# Reshaping a minibinder for a DRTGG domain

The starting design was a helical minibinder of 94 residues that rested its second and fourth helices against a DRTGG domain-containing protein from Spirochaetaceae.

Target sequence: MSKKTKRLLDLCNSLGLVTFGGSDEQMNAEIFHVMACDLMSDVLTVDHDGFLLITSLASDQVARTADIVGAAGIVLVNGKKPQPALQTLAGQLGIPLLGTDLPCYEFCLALGRVYSEPLQAET

Starting binder: SSKELAEEAIISFLKYGDNEDLIDAFLILRDENISEKVIRDLLKHAIKYVEKDNDIKYVKAMAKLVKSFAKKYGSDEFKEVYKELKERLEKLEQ

Structure prediction before any mutation:
Amino acid sequence: MSKKTKRLLDLCNSLGLVTFGGSDEQMNAEIFHVMACDLMSDVLTVDHDGFLLITSLASDQVARTADIVGAAGIVLVNGKKPQPALQTLAGQLGIPLLGTDLPCYEFCLALGRVYSEPLQAET
Amino acid sequence: SSKELAEEAIISFLKYGDNEDLIDAFLILRDENISEKVIRDLLKHAIKYVEKDNDIKYVKAMAKLVKSFAKKYGSDEFKEVYKELKERLEKLEQ
């Protein structure tokens, strides 16, 4: 993503995300960076606070990793529902947990359009 | 016990597993009520294996995990391990 930022709530509304957890204050977090990844070792290398983690993994390992690196939120793609342990741990750690029915590639494209001018995407 | 199972799992992964399995095992151990000494000893063994691969990704991931354990235990010994890993990362990035 460029220097342009959006709040997590704005992304949730623009993309029609399902909310599994997250307070109003947590949903106001600014998203500076996004990462789509299913390998937690790759996620652990991120040095950006306040990034959005996009993943198809629904287990509590996602929340543990997100907490360690300071992710601002988690989006589950492919219509994945969080395992109860993930939802509980994300809530305890104060990390918003969201979902979409879109596959990972299509979700990332939709997210990119939110950060760019839509006139080019409409033609 | 969970302590003995975690130790055996990590030793087995160091012999037969890959670095991804090792990272996942330590993510689980972070939430367990295991003594600082045991975690420190396991991390020292794991770091040797991660460094052999010359793969900066796993050294970075391991450094992040060690930093997380240092926050959990508040120990000067873990801060020293973290400093050693950072020095290793600097050499690998040259």

Binder helix 2 ran from the target's L39 and S41 across to its Q61, R64 and D67. Helix 4 covered the target's L44 and I68, with lysines reaching its acidic D42 and D47. All structures and binding outcomes here were computed, not measured. Each mutant was compared with the template, the best design up to that point.

## 1. I11→L

Binder I11, in helix 1, had no lasting contact with the target. The mutant was predicted to bind about as well as the template, which was kept. Leucine also stayed clear of the target, although binder L27 gained contact with target R64.

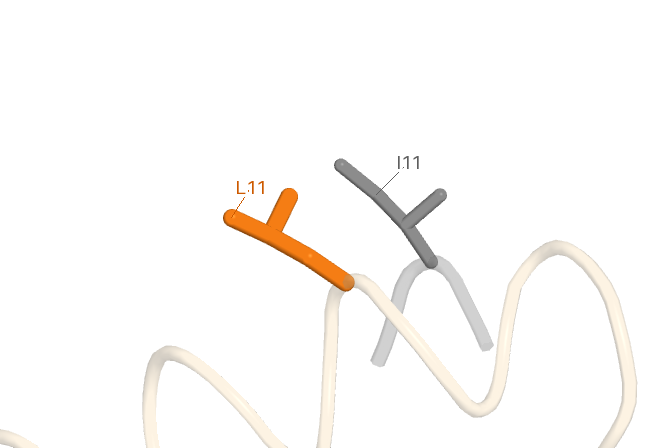
I11→L, with no target residue close enough to draw; close-ups show the old side chain in gray, the new in orange and target residues in blue. Only one of the repeated predictions is pictured each time, with dashes for its possible hydrogen bonds; the text counts only contacts that most of the models share.

## 2. E20→K

Binder E20 lay against target L39 and hydrogen-bonded to target S41. With lysine there, the design was a poorer predicted binder and could not be placed reliably. A carboxylate accepts a hydrogen bond from a serine hydroxyl, whereas lysine's charged amine cannot, which may explain the loss.

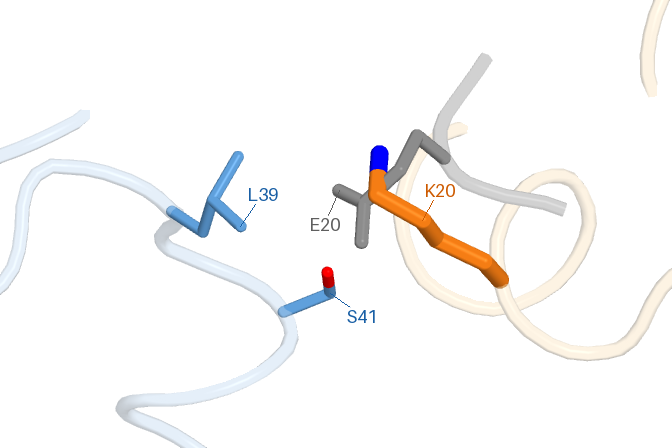
E20→K beside target L39 and S41.

## 3. E20→F + K64→L + L65→Y

Besides E20, this mutant replaced binder L65, which touched target L44, and binder K64. That lysine lay along the target's L44 and I68, hydrogen-bonded to the backbone of L44 and V46, and formed a salt bridge with D47. The combination was expected to be a weaker binder. Its placement was uncertain, and either the lost polar groups or the bulky tyrosine could have been responsible.

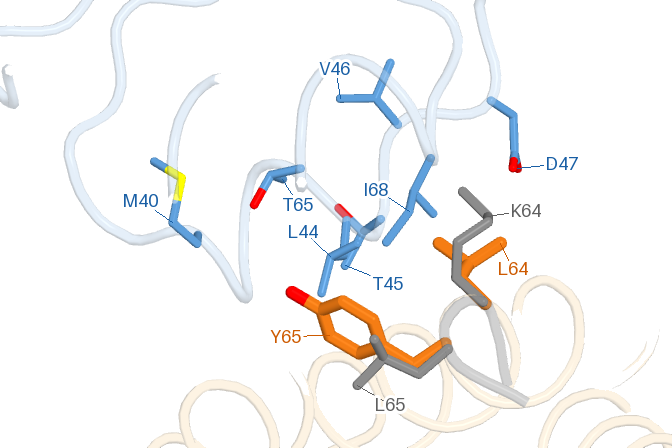
K64→L + L65→Y on the template's pose, near target L44, V46, D47 and I68.

## 4. D41→A

Binder D41 sat in helix 3, outside the interface. Alanine gave a better predicted binder, and this mutant became the template. A41 did not reach the target either, and binder Y58 and A61 drew back from target S41, so the contacts did not explain the gain. Alanine's preference for helices may have steadied the fold.

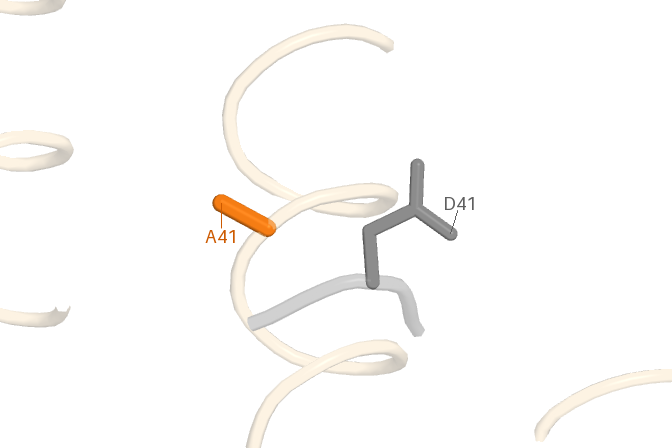
D41→A, with no target residue in range.

## 5. E20→T

In the new template, binder E20 still hydrogen-bonded to target S41. The threonine mutant was expected to be a much weaker binder, and no dependable complex emerged. Threonine can form hydrogen bonds, but it probably lacked the reach or charge to stand in for glutamate.

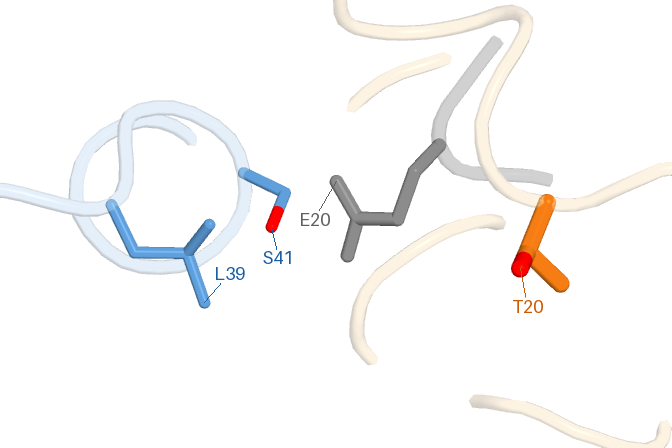
E20→T on the template's pose, near target L39 and S41.

## 6. L65→V

Binder L65 made a hydrophobic contact with target L44. Shortening it to valine produced a far poorer predicted binder, with no trustworthy position on the target. Valine may have fallen short of L44, and its branching near the backbone suits a helix less well.

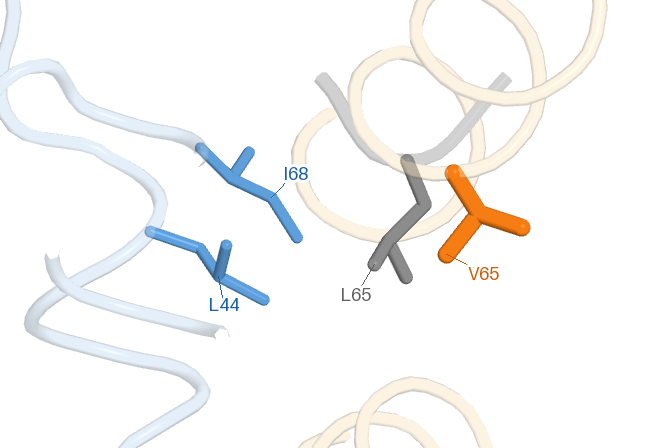
L65→V on the template's pose, near target L44 and I68.

## 7. S68→R

The small binder residue S68 rested against target I68. Arginine was expected to make a much weaker binder. The complex could not be modelled with confidence, plausibly because a long, charged side chain fitted badly against that nonpolar neighbour.

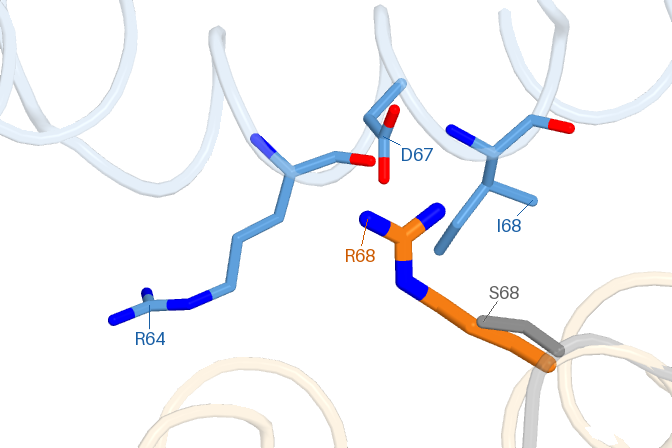
S68→R on the template's pose, near target R64, D67 and I68.

## 8. K57→R

Binder K57 lay across target S41 and D42, hydrogen-bonding to the first and forming a salt bridge with the second. Although the charge was conserved, the mutant was a far poorer predicted binder, and its docking was unresolved. Arginine's broad, flat tip may not have met both partners as lysine's compact amine did.

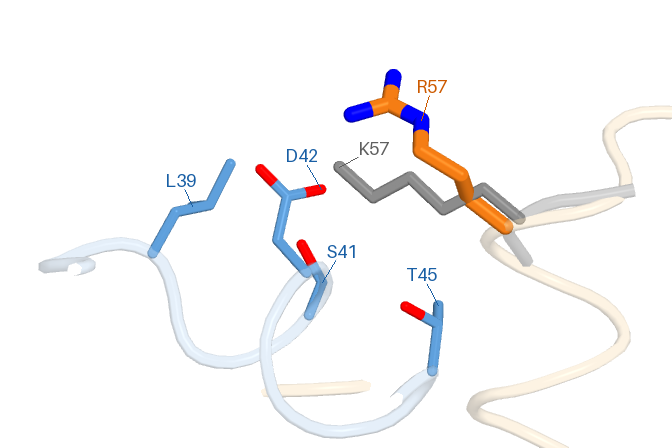
K57→R on the template's pose, near target S41 and D42.

## 9. I23→W

Binder I23, in helix 2, pressed against target S41. Tryptophan left the design a much weaker expected binder, without a reliable binding mode. The large ring probably crowded a spot that binder E20 and K57 also had to reach.

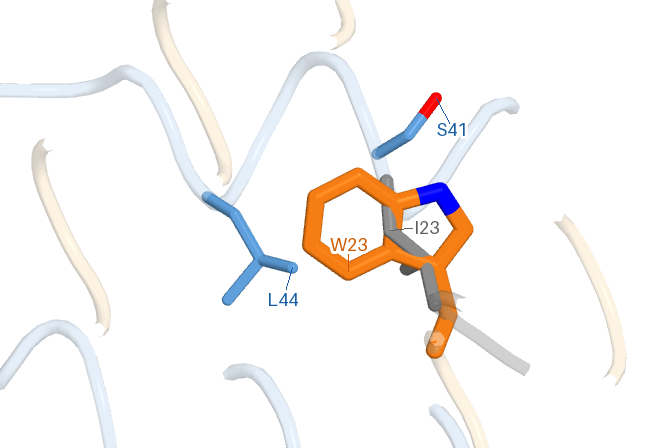
I23→W beside target S41 and L44.

## 10. L27→I + I28→A + R40→N

In the template, binder L27 made a backbone hydrogen bond with target R64, and binder I28 only grazed that arginine. Binder R40, in helix 3, was away from the interface. Together the changes gave a far better predicted binder, which became the template.

I27 kept the hydrogen bond and nestled against target L44, Q61 and R64. A28 brushed target Q61 and R64, N40 remained out of contact, and binder D24 regained a backbone hydrogen bond with target Q61. Helix 2 seemed to seat more closely, but no single change could be credited.

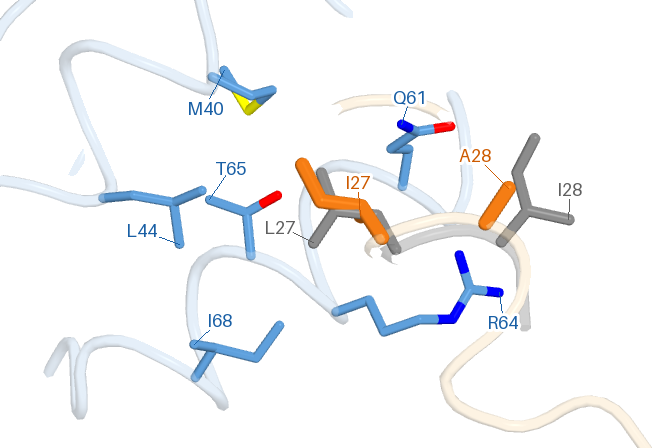
L27→I + I28→A near target L44, Q61 and R64.

## 11. R30→K + A61→E + S68→D

Binder R30 touched target R64 and I68 and formed a salt bridge with target D67. Binder A61 and S68 met target L44 and I68, respectively. This mutant was expected to be a much weaker binder, and its position was left in doubt. Burying carboxylates against hydrophobic residues was a likely cost, though the lysine may also have contributed.

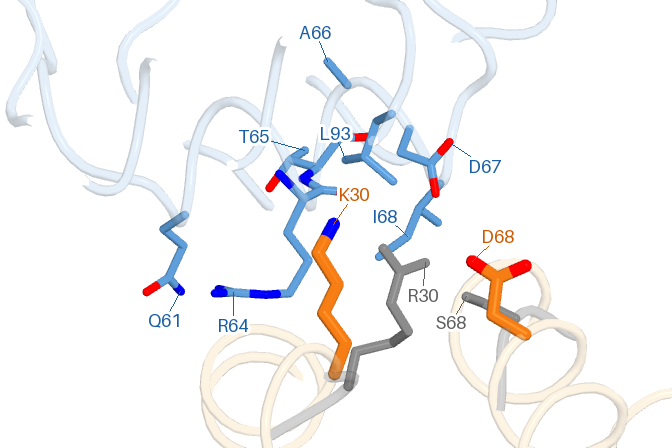
R30→K + S68→D on the template's pose, near target R64, D67 and I68.

## 12. S12→K

Binder S12, in helix 1, made no persistent target contact. The lysine mutant was expected to be a stronger binder and was adopted as the template. K12 also stayed off the target, so any benefit was presumably indirect, perhaps through helix stability or overall charge.

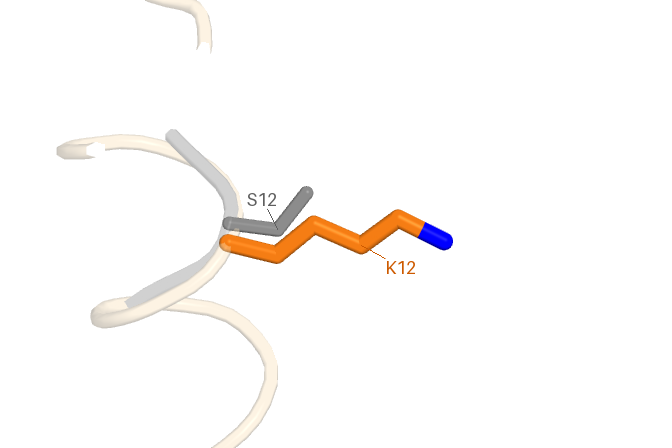
S12→K, with no target residue nearby to draw.

## 13. K3→R

Binder K3 lay near the start of helix 1, apart from the target. Arginine made a poorer predicted binder. It formed no lasting target contact either, leaving the decline unexplained.

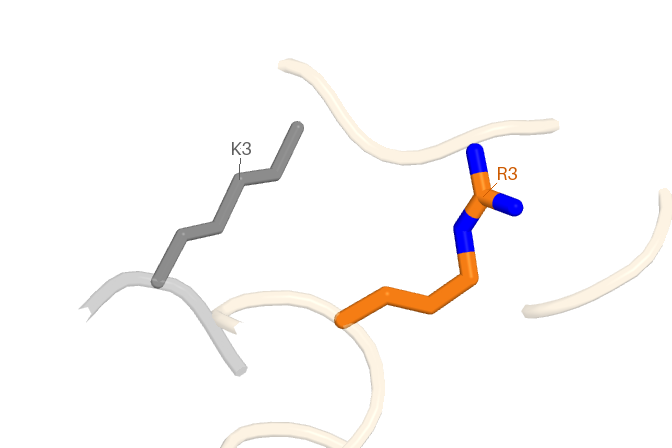
K3→R with the old binder laid onto the new pose and no target residue in range.

## 14. A61→I

The methyl group of binder A61 touched target L44. Enlarging it to isoleucine yielded a far poorer predicted binder.

I61 reached target S41, L44 and T45, and binder K57 gained contact with T45. Across the interface, however, binder D24 lost its hydrogen bond to target Q61, while binder I27 lost its side-chain contact and D31 its salt bridge with target R64. The added bulk apparently acted as a wedge, gaining local contact while loosening helix 2.

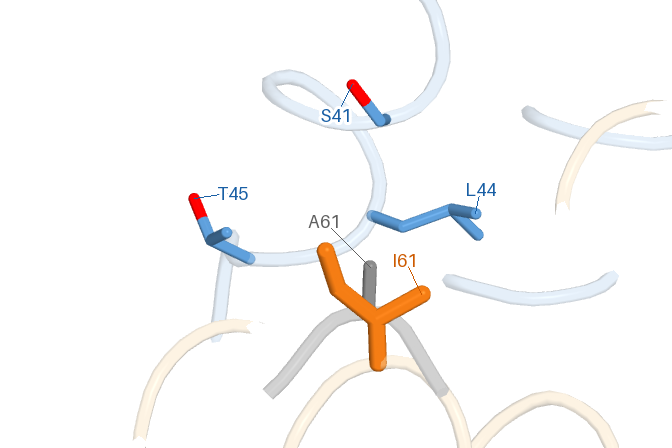
A61→I beside target S41, L44 and T45.

## 15. E20→Y + R30→L + Y58→L

Binder E20 held its hydrogen bond to target S41, which binder Y58 only skimmed. Binder R30 lay against target R64 and paired with D67. The triple mutant was expected to be a much weaker binder and had no convincing placement. Removing polar anchors from both ends of the helix 2 contact was a plausible cause, though the effects could not be separated.

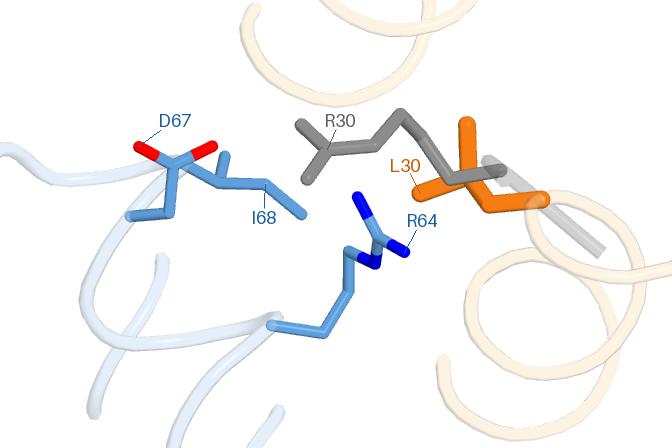
R30→L near target R64, D67 and I68.

## 16. L65→G

Binder L65 still rested on target L44. With glycine, the design was a far poorer predicted binder whose orientation remained uncertain. Glycine offers no side chain and tends to destabilize helices. Like valine, it pointed to a need for leucine's reach and helical preference.

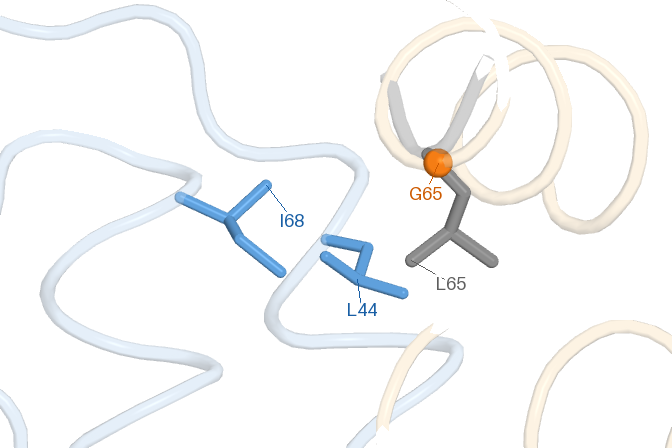
L65→G on the template's pose, near target L44 and I68.

## 17. E8→K

Binder E8 was another helix 1 residue outside the interface. Reversing its charge left predicted binding essentially unchanged, and the template stayed. K8 found no target partner, and the result suggested that added positive charge was not helpful in itself.

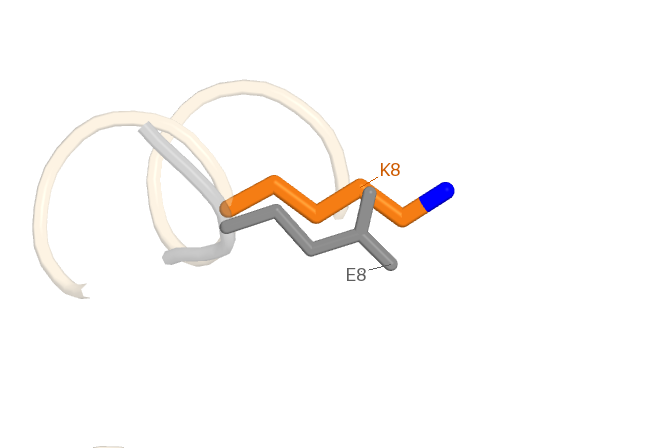
E8→K, with no target residue close enough to show.

## 18. I27→V

Binder I27 touched target L44, Q61 and R64 and made a backbone hydrogen bond with R64. The valine mutant was expected to be a weaker binder. V27 still met Q61 and R64 but lost both L44 and the hydrogen bond, suggesting that isoleucine's extra carbon helped span this patch.

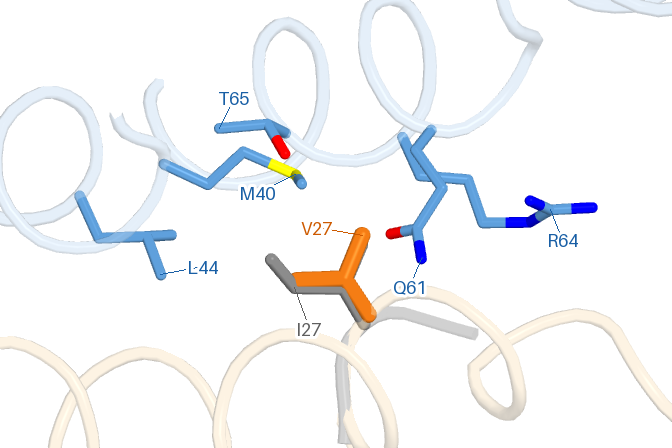
I27→V near target L44, Q61 and R64.

## 19. E20→R

Binder E20 remained hydrogen-bonded to target S41. Arginine gave a far poorer predicted binder that could not be docked with any certainty. Like lysine, it probably could not take over the carboxylate's role as a hydrogen-bond acceptor.

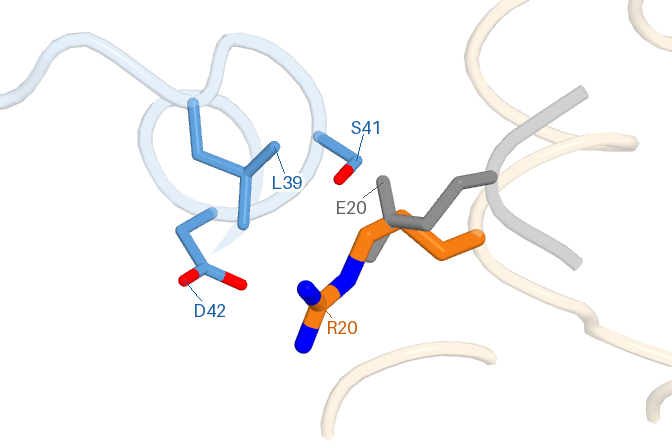
E20→R near target L39, S41 and D42.

## What this target wants

The best design was mutant 12, carrying S12→K + L27→I + I28→A + R40→N + D41→A. It was a far better predicted binder than the starting design, with a confidently modelled interface.

Final binder: SSKELAEEAIIKFLKYGDNEDLIDAFIALRDENISEKVINALLKHAIKYVEKDNDIKYVKAMAKLVKSFAKKYGSDEFKEVYKELKERLEKLEQ

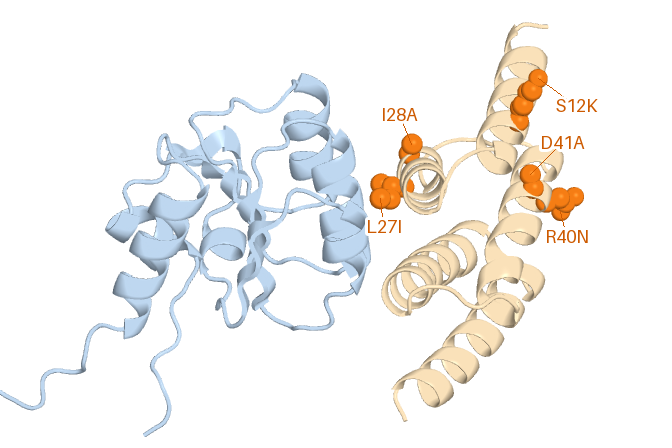
The final complex, with the target in pale blue, the binder in pale orange and side chains that differ from the start as orange spheres.

The predictions favored a closely fitted hydrophobic centre around target L44 and I68. On the binder, that meant isoleucine at 27, leucine at 65, and small, uncharged residues at 61 and 68. Beside it, binder I23 suited target S41 far better than tryptophan did.

Around that centre, they favored keeping specific polar partners: binder E20 for target S41, and K57 for target S41 and D42. Binder R30 paired with target D67, and K64 with target D47 and the nearby backbone, though these were changed only in combinations. Binder D24 and A28 made backbone hydrogen bonds with target Q61, and binder D31 formed a salt bridge with target R64.

The changes to avoid, by these predictions, were replacing E20, adding bulk at 23, 61 or 68, shortening 27 or 65, and treating arginine as equivalent to lysine at 57. Changes away from the interface sometimes helped, but the contacts gave no rule for choosing them.